A patch made mostly of loops, with tyrosines and leucines set among acidic and basic side chains, poses a mixed chemical problem: a binder has to cover rings and hydrocarbon while still offering partners to the polar groups. The patch here belongs to a gamma-glutamylcyclotransferase family protein from Paenibacillus, and the binder is a 79-residue helical minibinder. Every structure is predicted, and every binding outcome is inferred from those models without any measurement.

Target sequence: MRNEKTHLLFVYGTLRLGESNHGLLEGSRCAVPEACIEGTLVDTGYGYPAVRQGTGRVYGEIYEIDEETLRRIDALEDYYGPGDPRNLYERVQTTAGTDRGDIPVLAYVSDRFAGASPIPSGDWRQYRKAKTS

Starting binder: SVIFKTAAEAELELRKLLKALKSSGYAADSPQAQELARQIVNAADQLGRHGKRQVSPEVLRTAMELRRRYKPIIEEMEQ

In silico complex, binder last:
């Protein structure tokens, strides 16, 4: 049974289809299977990515999620509220580009991974598969 | 092994490693899980050395529990 209050979440890393944490989105509708946001995708070196401010393009997916799912993802991303110094990731509202125009979305971003290597393609799933082959 | 200059640096590292644990699909006996365990123990050990007064009791308790869980596994691997 779906919660009536929902959010659009852009996912670019371990939450994407086929990635390790995608199970948290089980039961959530994939609203847009191919989308992008502006930023610099980086390999954190810990087996997961981050996005920091930048002019690059980051590829991902948009899911429609309920409040319970949002709370569980906040816990995964170590997000405690806006600007909390404990945050590993910040949950922000930004704009995702889609083939049908721009949509406002939530995304988890972070500048806590200084020195992380950029992923030039902007595509974590592609990068991860190439890295493990 | 990595050396942290402050308790705050060790705590941040521990938070990054905990997300790695949540994000991994590694089998418990895999080389990847073992390396992660080594990194967790290193961060937890350094939290203890830097100062119990510099971190909250909850953070210190979590670090000590992780060390207790993973240190025997690491010692077994390194023998």

The starting design meets the target through its first helix. Binder E13, L17 and A20 gather around target Y46, while binder K16 lies against target Y46, L88 and F113. Binder R15 and K19 form salt bridges with target D78 and E77, respectively. On the flanks, binder L12 touches target R112, K22 touches target L76, and S23 hydrogen-bonds to target S20 and N21. Substitutions always refer to the binder, and each variant is built on and compared with the current lead, initially this design.

R15Q+L17N+K19S is predicted to impair binding severely. The variant cannot be placed on the target with confidence, so only the old contacts can be read. R15 pairs with target D78 and hydrogen-bonds to Y80, L17 covers target Y46, and K19 runs along target Y48, L88 and Y89 while pairing with E77. The neutral, polar replacements give up both charge and hydrocarbon surface, a plausible cost that cannot be divided among them.

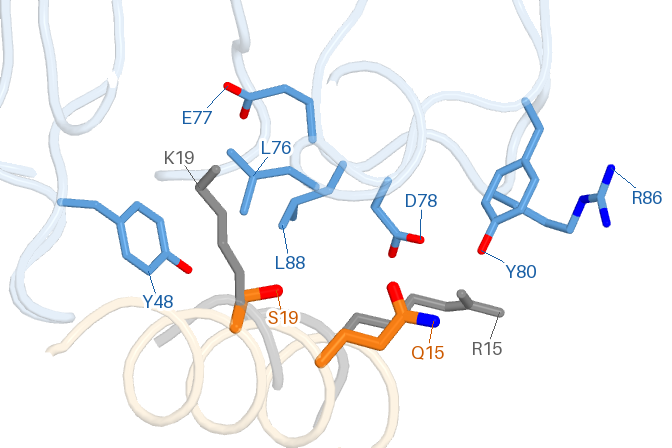
K19S and R15Q, laid onto the earlier pose near target Y48, E77, D78 and Y80, with old side chains in gray, new ones in orange and target residues in blue. The close-ups each come from a single predicted structure, whose polar contacts are dashed; some don't hold up in repeat predictions, and the text doesn't count them.

Once K52I is made, the binder is expected to grip the target about as tightly as the current lead does. Neither lysine nor isoleucine at this second-helix position keeps in contact with the target. Binder R15 picks up a contact with target R86, without evident benefit, and the starting design stays in place.

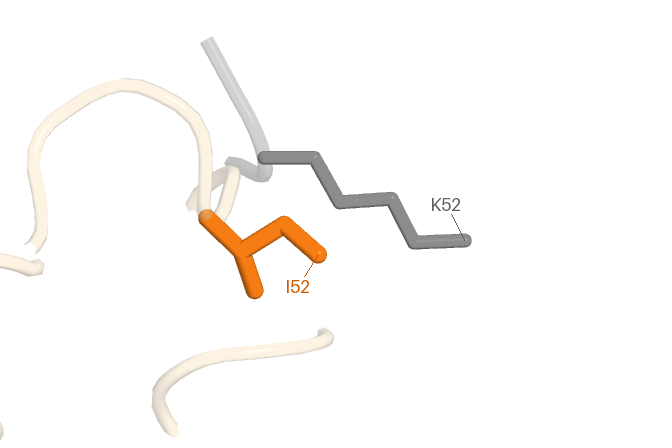
K52I, with the old binder laid onto the new pose and no target residue near enough to draw.

Relative to the current lead, R53E+V55G makes the predicted interaction stronger. Position 53, in the second helix, and position 55, in the following loop, are away from the target before and after, so contacts do not explain the gain. Reversing a charge and freeing the loop with glycine might act indirectly. Both substitutions are carried forward.

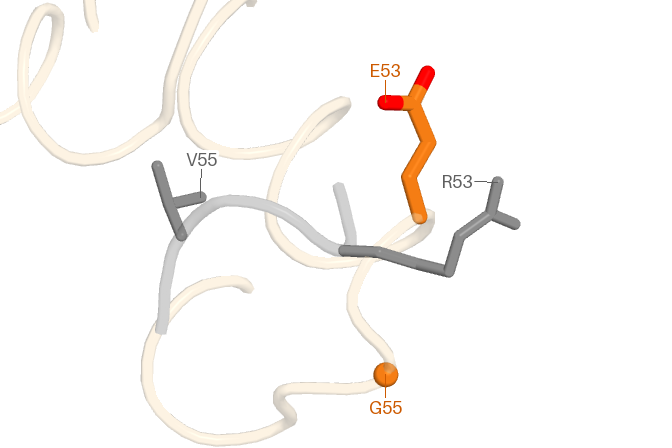
R53E and V55G, with no target residue in range.

R15H+S23A vs. the current lead: much weaker predicted binding. In the lead, R15 rests on target D78 and R86 and hydrogen-bonds to the R86 backbone, whereas the shorter histidine only grazes that region. A23 keeps the backbone hydrogen bond to target S20 and touches Y48, but has no hydroxyl for target N21. Binder L12 also leaves target R112, while K19 gains a hydrogen bond to the target L76 backbone. Lost polar contacts at either substituted position could be responsible.

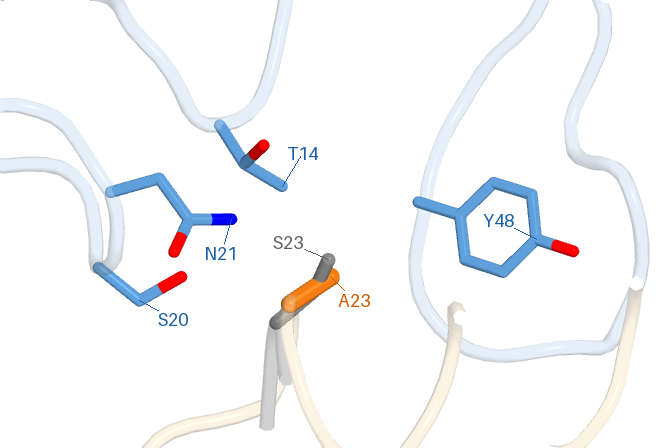
S23A beside target T14, S20, N21 and Y48.

For E13L+R15Y+L17F, the verdict is a badly impaired binder in the prediction. No reliable bound arrangement emerges. Leucine cannot make the hydrogen bond from E13 to target Y46, phenylalanine puts a rigid ring where L17 meets the same tyrosine, and Y15 brings no positive charge to target D78. Added hydrophobic bulk appears a poor exchange for these interactions, at least in combination.

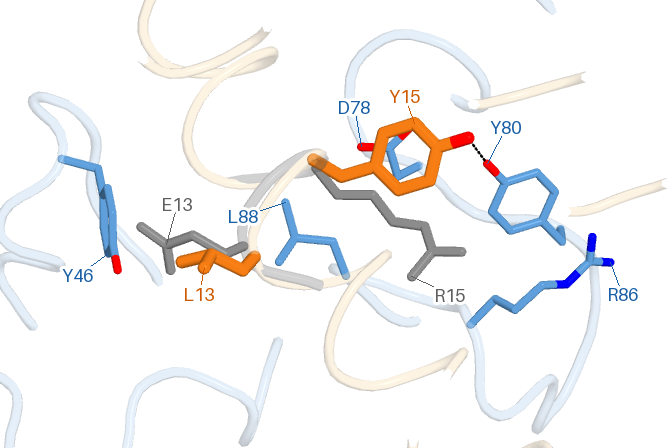
R15Y and E13L with target Y46, D78, Y80, R86 and L88.

Relative to the current lead, K16Y+A20L is expected to bind far worse. The model finds no convincing way to seat it. K16 normally threads past target Y46, L88 and F113 to hydrogen-bond with the R112 backbone, and its own backbone bonds to target Y48. A20 sits against target Y46 one turn along. Bulkier side chains at these neighboring positions may keep the helix from approaching closely.

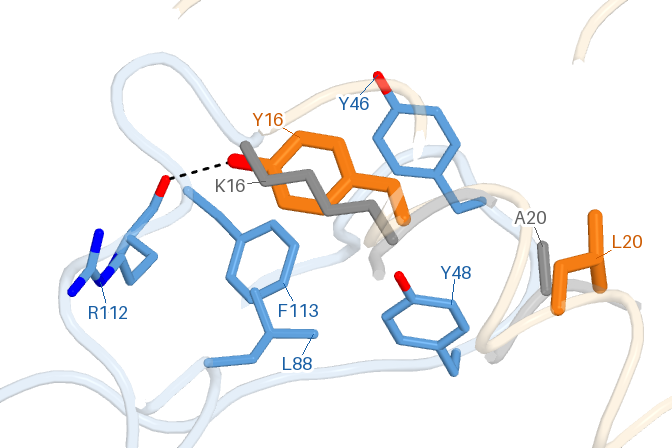
K16Y and A20L among target Y46, Y48, L88, R112 and F113.

R69Q is predicted to improve binding. Neither residue at this third-helix position holds a contact with the target, so the interface offers no direct explanation. The substitution removes a positive charge, which might affect the binder's own fold or its long-range electrostatics. It joins R53E+V55G in the current lead.

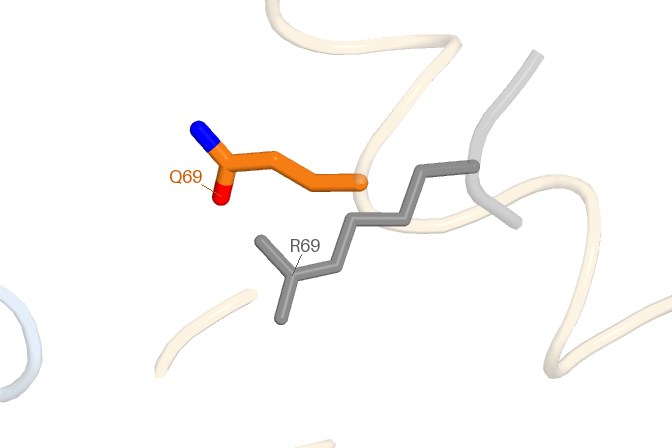
R69Q, with the old binder laid onto the new pose and no target residue close by.

Once L12M+K16N is made, the binder is predicted to grip the target much more loosely than the current lead does. M12 touches target R112 just as leucine does. N16 retains contact with target Y46 and the backbone bond to Y48, but no longer reaches L88, F113 or the R112 backbone. Binder R15 also slips off target R86. The short asparagine is the likelier culprit, although the pair does not isolate it.

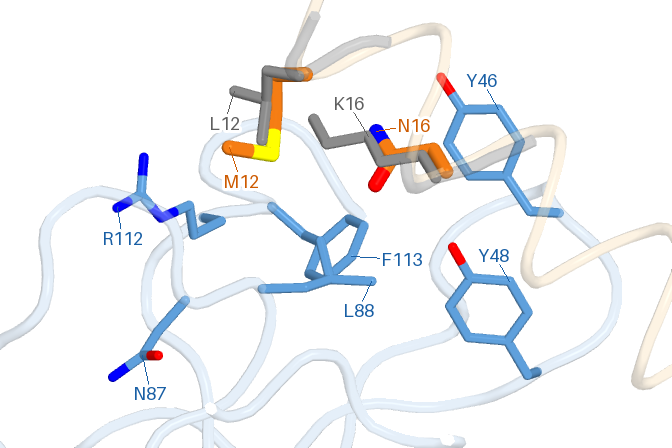
K16N and L12M near target Y46, Y48, L88, R112 and F113.

Relative to the current lead, Y70F makes the modelled interaction neither stronger nor weaker. This third-helix ring has no lasting contact with the target in either form, and its hydroxyl seems dispensable. The lead keeps Y70.

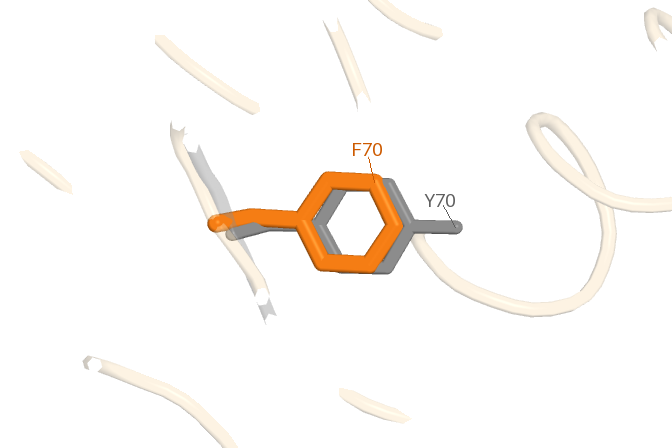
Y70F, with no target residue near enough to show.

E13Q+L17M vs. the current lead: expected to be far weaker. Q13 still hydrogen-bonds to target Y46 but no longer lies against it, while M17 preserves the contact that leucine makes with that ring. The visible change is small for so large a drop. A neutral amide may be a poorer partner for the tyrosine hydroxyl than a carboxylate, or flexible methionine may fit less snugly than leucine.

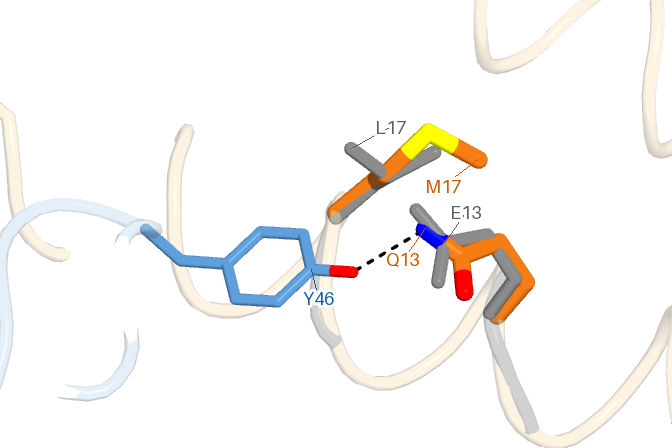
E13Q and L17M around target Y46.

The R15Y+K19A+A20L variant is predicted to be a severely impaired binder. Its position on the target is left uncertain. In the present lead, R15 has a salt bridge to target D78 and a hydrogen bond to Y80, and K19 pairs with target E77. The variant removes both positive charges, takes away the chain covering target Y48, L88 and Y89, and enlarges the residue facing Y46. Any of these could unseat the helix.

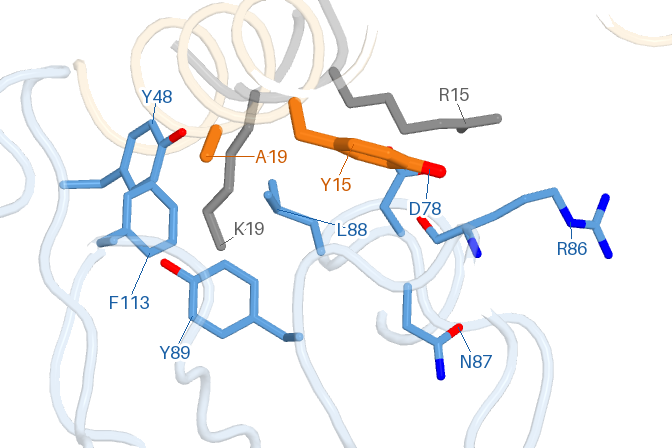
R15Y and K19A, laid onto the earlier pose near target Y48, D78, R86, L88 and Y89.

Relative to the current lead, V41R+Q54D+R67L is predicted to bind worse. Valine 41 makes no steady contact, but arginine reaches from the second helix to form a salt bridge with target D78. Meanwhile binder R15 loses its bridge to D78 and its hydrogen bond to Y80, which suggests that the arginines compete. Binder K22 gains hydrogen bonds with target N21, A75 and L76, while S23 loses its bond to N21. Positions 54 and 67 stay off the target, though they could contribute indirectly.

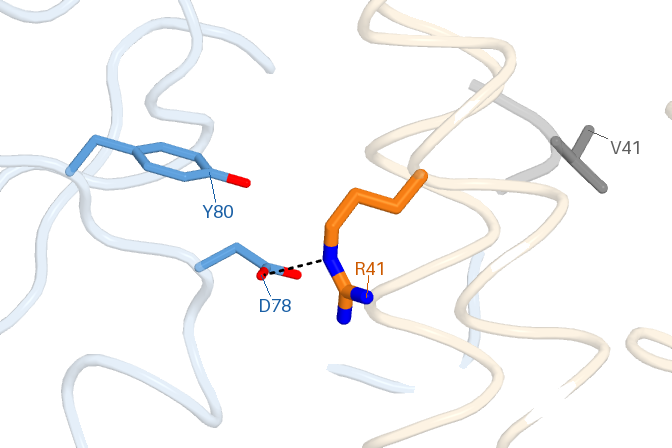
V41R near target D78 and Y80, with the old binder laid onto the new pose.

K16H is expected to impair binding greatly. Histidine still touches target Y46 and F113, keeps the backbone bond to Y48 and adds a side-chain hydrogen bond there. It misses target L88 and the R112 backbone, however, and binder S23 trades its bond to target N21 for contact with Y48. Since this substitution stands alone and N16 shows the same gaps, the site seems to need lysine's long, slender chain and terminal amine.

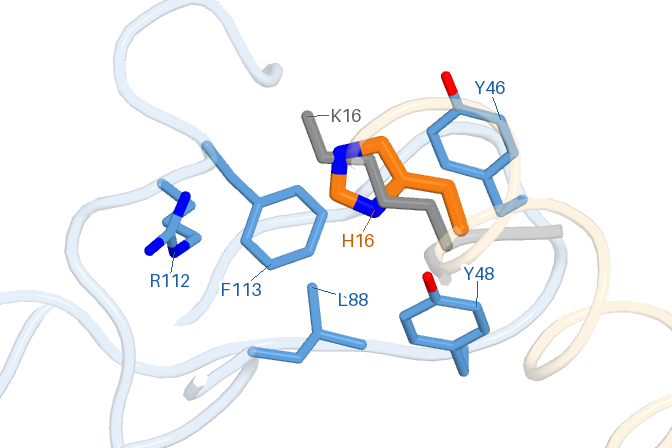
K16H among target Y46, Y48, L88, R112 and F113.

Once A20K is made, the binder is expected to hold the target far more loosely than the current lead does. Lysine touches target Y46 as alanine does and finds no new partner, while binder R15 loses its hydrogen bond to target Y80. Together with the variants containing A20L, this suggests a tight space where a larger side chain disturbs the seating of the helix.

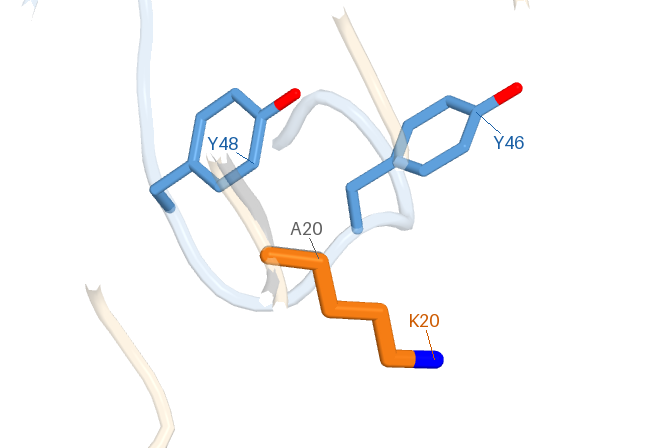
A20K next to target Y46 and Y48.

Relative to the current lead, E11A+R15V+K22R makes the computed interaction much weaker. A11 gives up only a glancing contact with target R86. V15 touches target D78 and L88 but can make neither the salt bridge nor the hydrogen bond to Y80. Where K22 simply rests on target L76, R22 bonds to its backbone and pairs with D78, and binder K19 also bonds to that backbone. As with V41R, supplying D78 with an arginine from elsewhere does not appear to replace R15.

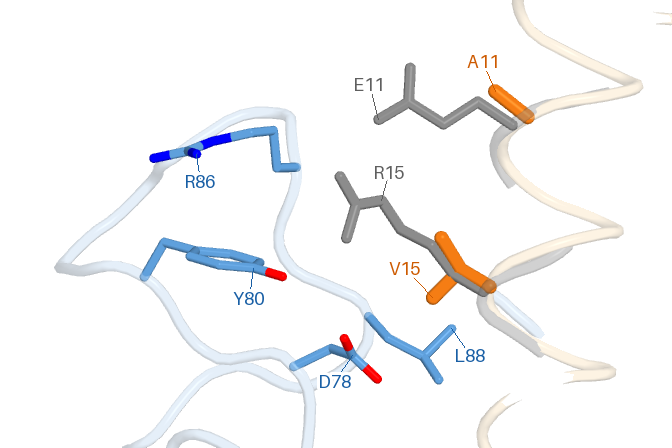
R15V and E11A with target D78, Y80, R86 and L88.

Q54D+P57E+P72D vs. the current lead: stronger, as modelled. Position 54 in the second helix and positions 57 and 72 in the third remain clear of the target, leaving the gain unexplained by contacts. Replacing prolines may regularize the third helix, and the added acids may alter the charge balance, but no single substitution can be credited. All three enter the current lead.

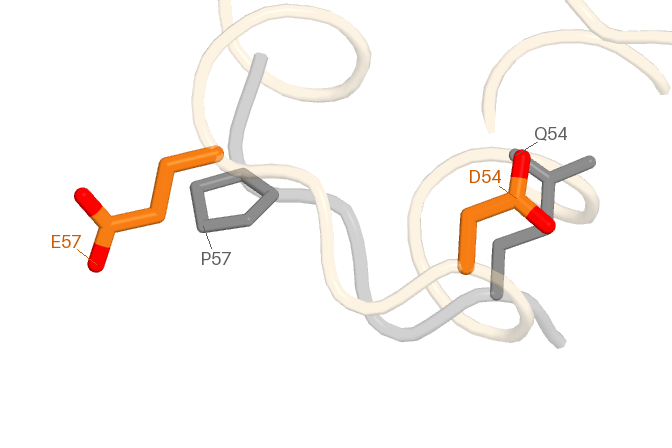
Q54D and P57E, with no target residue within range.

The predicted verdict on V41E+R67L+I74F is a heavily impaired binder. None of these second- and third-helix positions keeps a target contact before or after. Even so, binder R15 loses its packing against target D78 and Y80 along with its salt bridge, and binder K22 pairs with D78 instead. Because R41 can reach D78, a glutamate there might repel it or draw R15 away. R67L, also present in the earlier V41R variant, or I74F could instead disturb the fold.

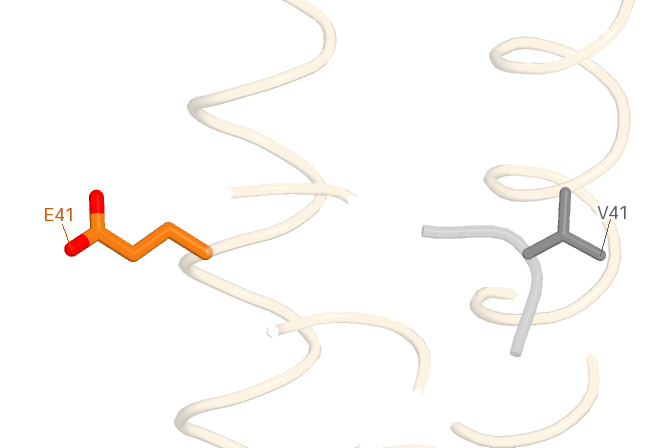
V41E, with the old binder laid onto the new pose and no target residue close enough to draw.

Relative to the current lead, R15E is predicted to bind much worse. No trustworthy complex is obtained. Arginine lies against target D78, Y80 and R86, pairing with the first and hydrogen-bonding to the second despite the like charge of the third. Glutamate might in principle suit R86, but it also faces D78 with a negative charge. This isolated change supports the inference from glutamine, histidine, tyrosine and valine that the position needs a long, positive hydrogen-bond donor.

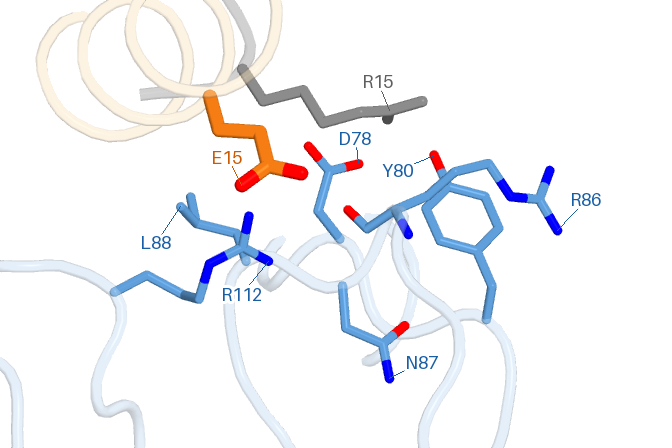
R15E, laid onto the earlier pose near target D78, Y80, R86 and L88.

K19I drastically weakens the computed binding. The binder again lacks a well-defined place on the target. Lysine lays its methylenes along target Y48, L88 and Y89 and ends in a salt bridge to E77. Isoleucine offers hydrocarbon, but it is shorter, branched and uncharged. As the serine and alanine variants also suggest, reach and charge probably matter together here.

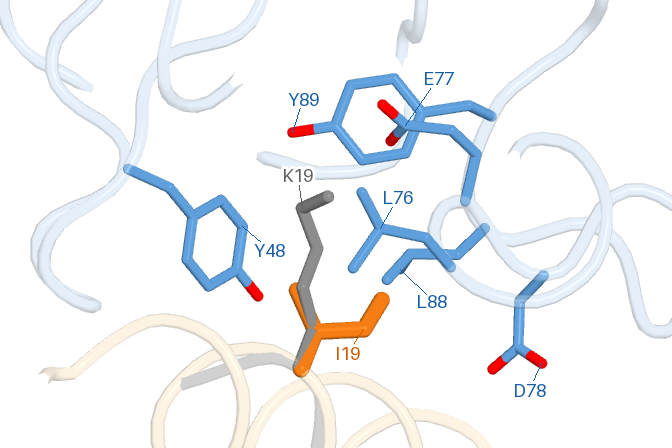
K19I, laid onto the earlier pose near target Y48, L76, E77, L88 and Y89.

The best design overall carries R53E+Q54D+V55G+P57E+R69Q+P72D. It is predicted to bind far better than the start, with a confidently modelled interface, although its first helix is unchanged in sequence and none of these substitutions makes a steady target contact.

Final binder: SVIFKTAAEAELELRKLLKALKSSGYAADSPQAQELARQIVNAADQLGRHGKEDGSEEVLRTAMELRRQYKDIIEEMEQ

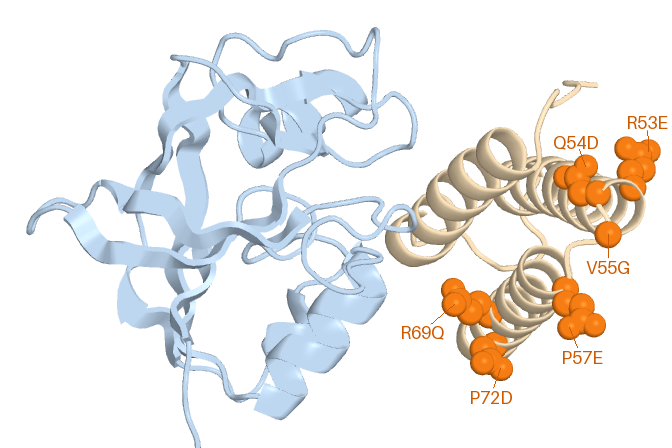
The whole final complex, with the target in pale blue, the binder in pale orange and side chains that differ from the start as orange spheres.

For this target, the predictions favor a helix with long, positive side chains at binder positions 15, 16 and 19: arginine for target D78 and Y80, lysine passing target Y46, L88 and F113 to the R112 backbone, and lysine crossing target Y48, L88 and Y89 to E77. They also favor a small alanine at position 20 against target Y46. Keeping E13 and L17 around that ring, and L12, K22 and S23 on the flanks, rests on weaker evidence, since these change only in combinations. The models argue against shortening, branching or neutralizing the central basic residues, enlarging position 20, or drawing target D78 away from binder R15. The predicted gains come from outside the interface, in sets that remove arginines or prolines and add acids or a loop glycine, but extra negative charge is no general recipe, as the variant with glutamate at position 41 cautions.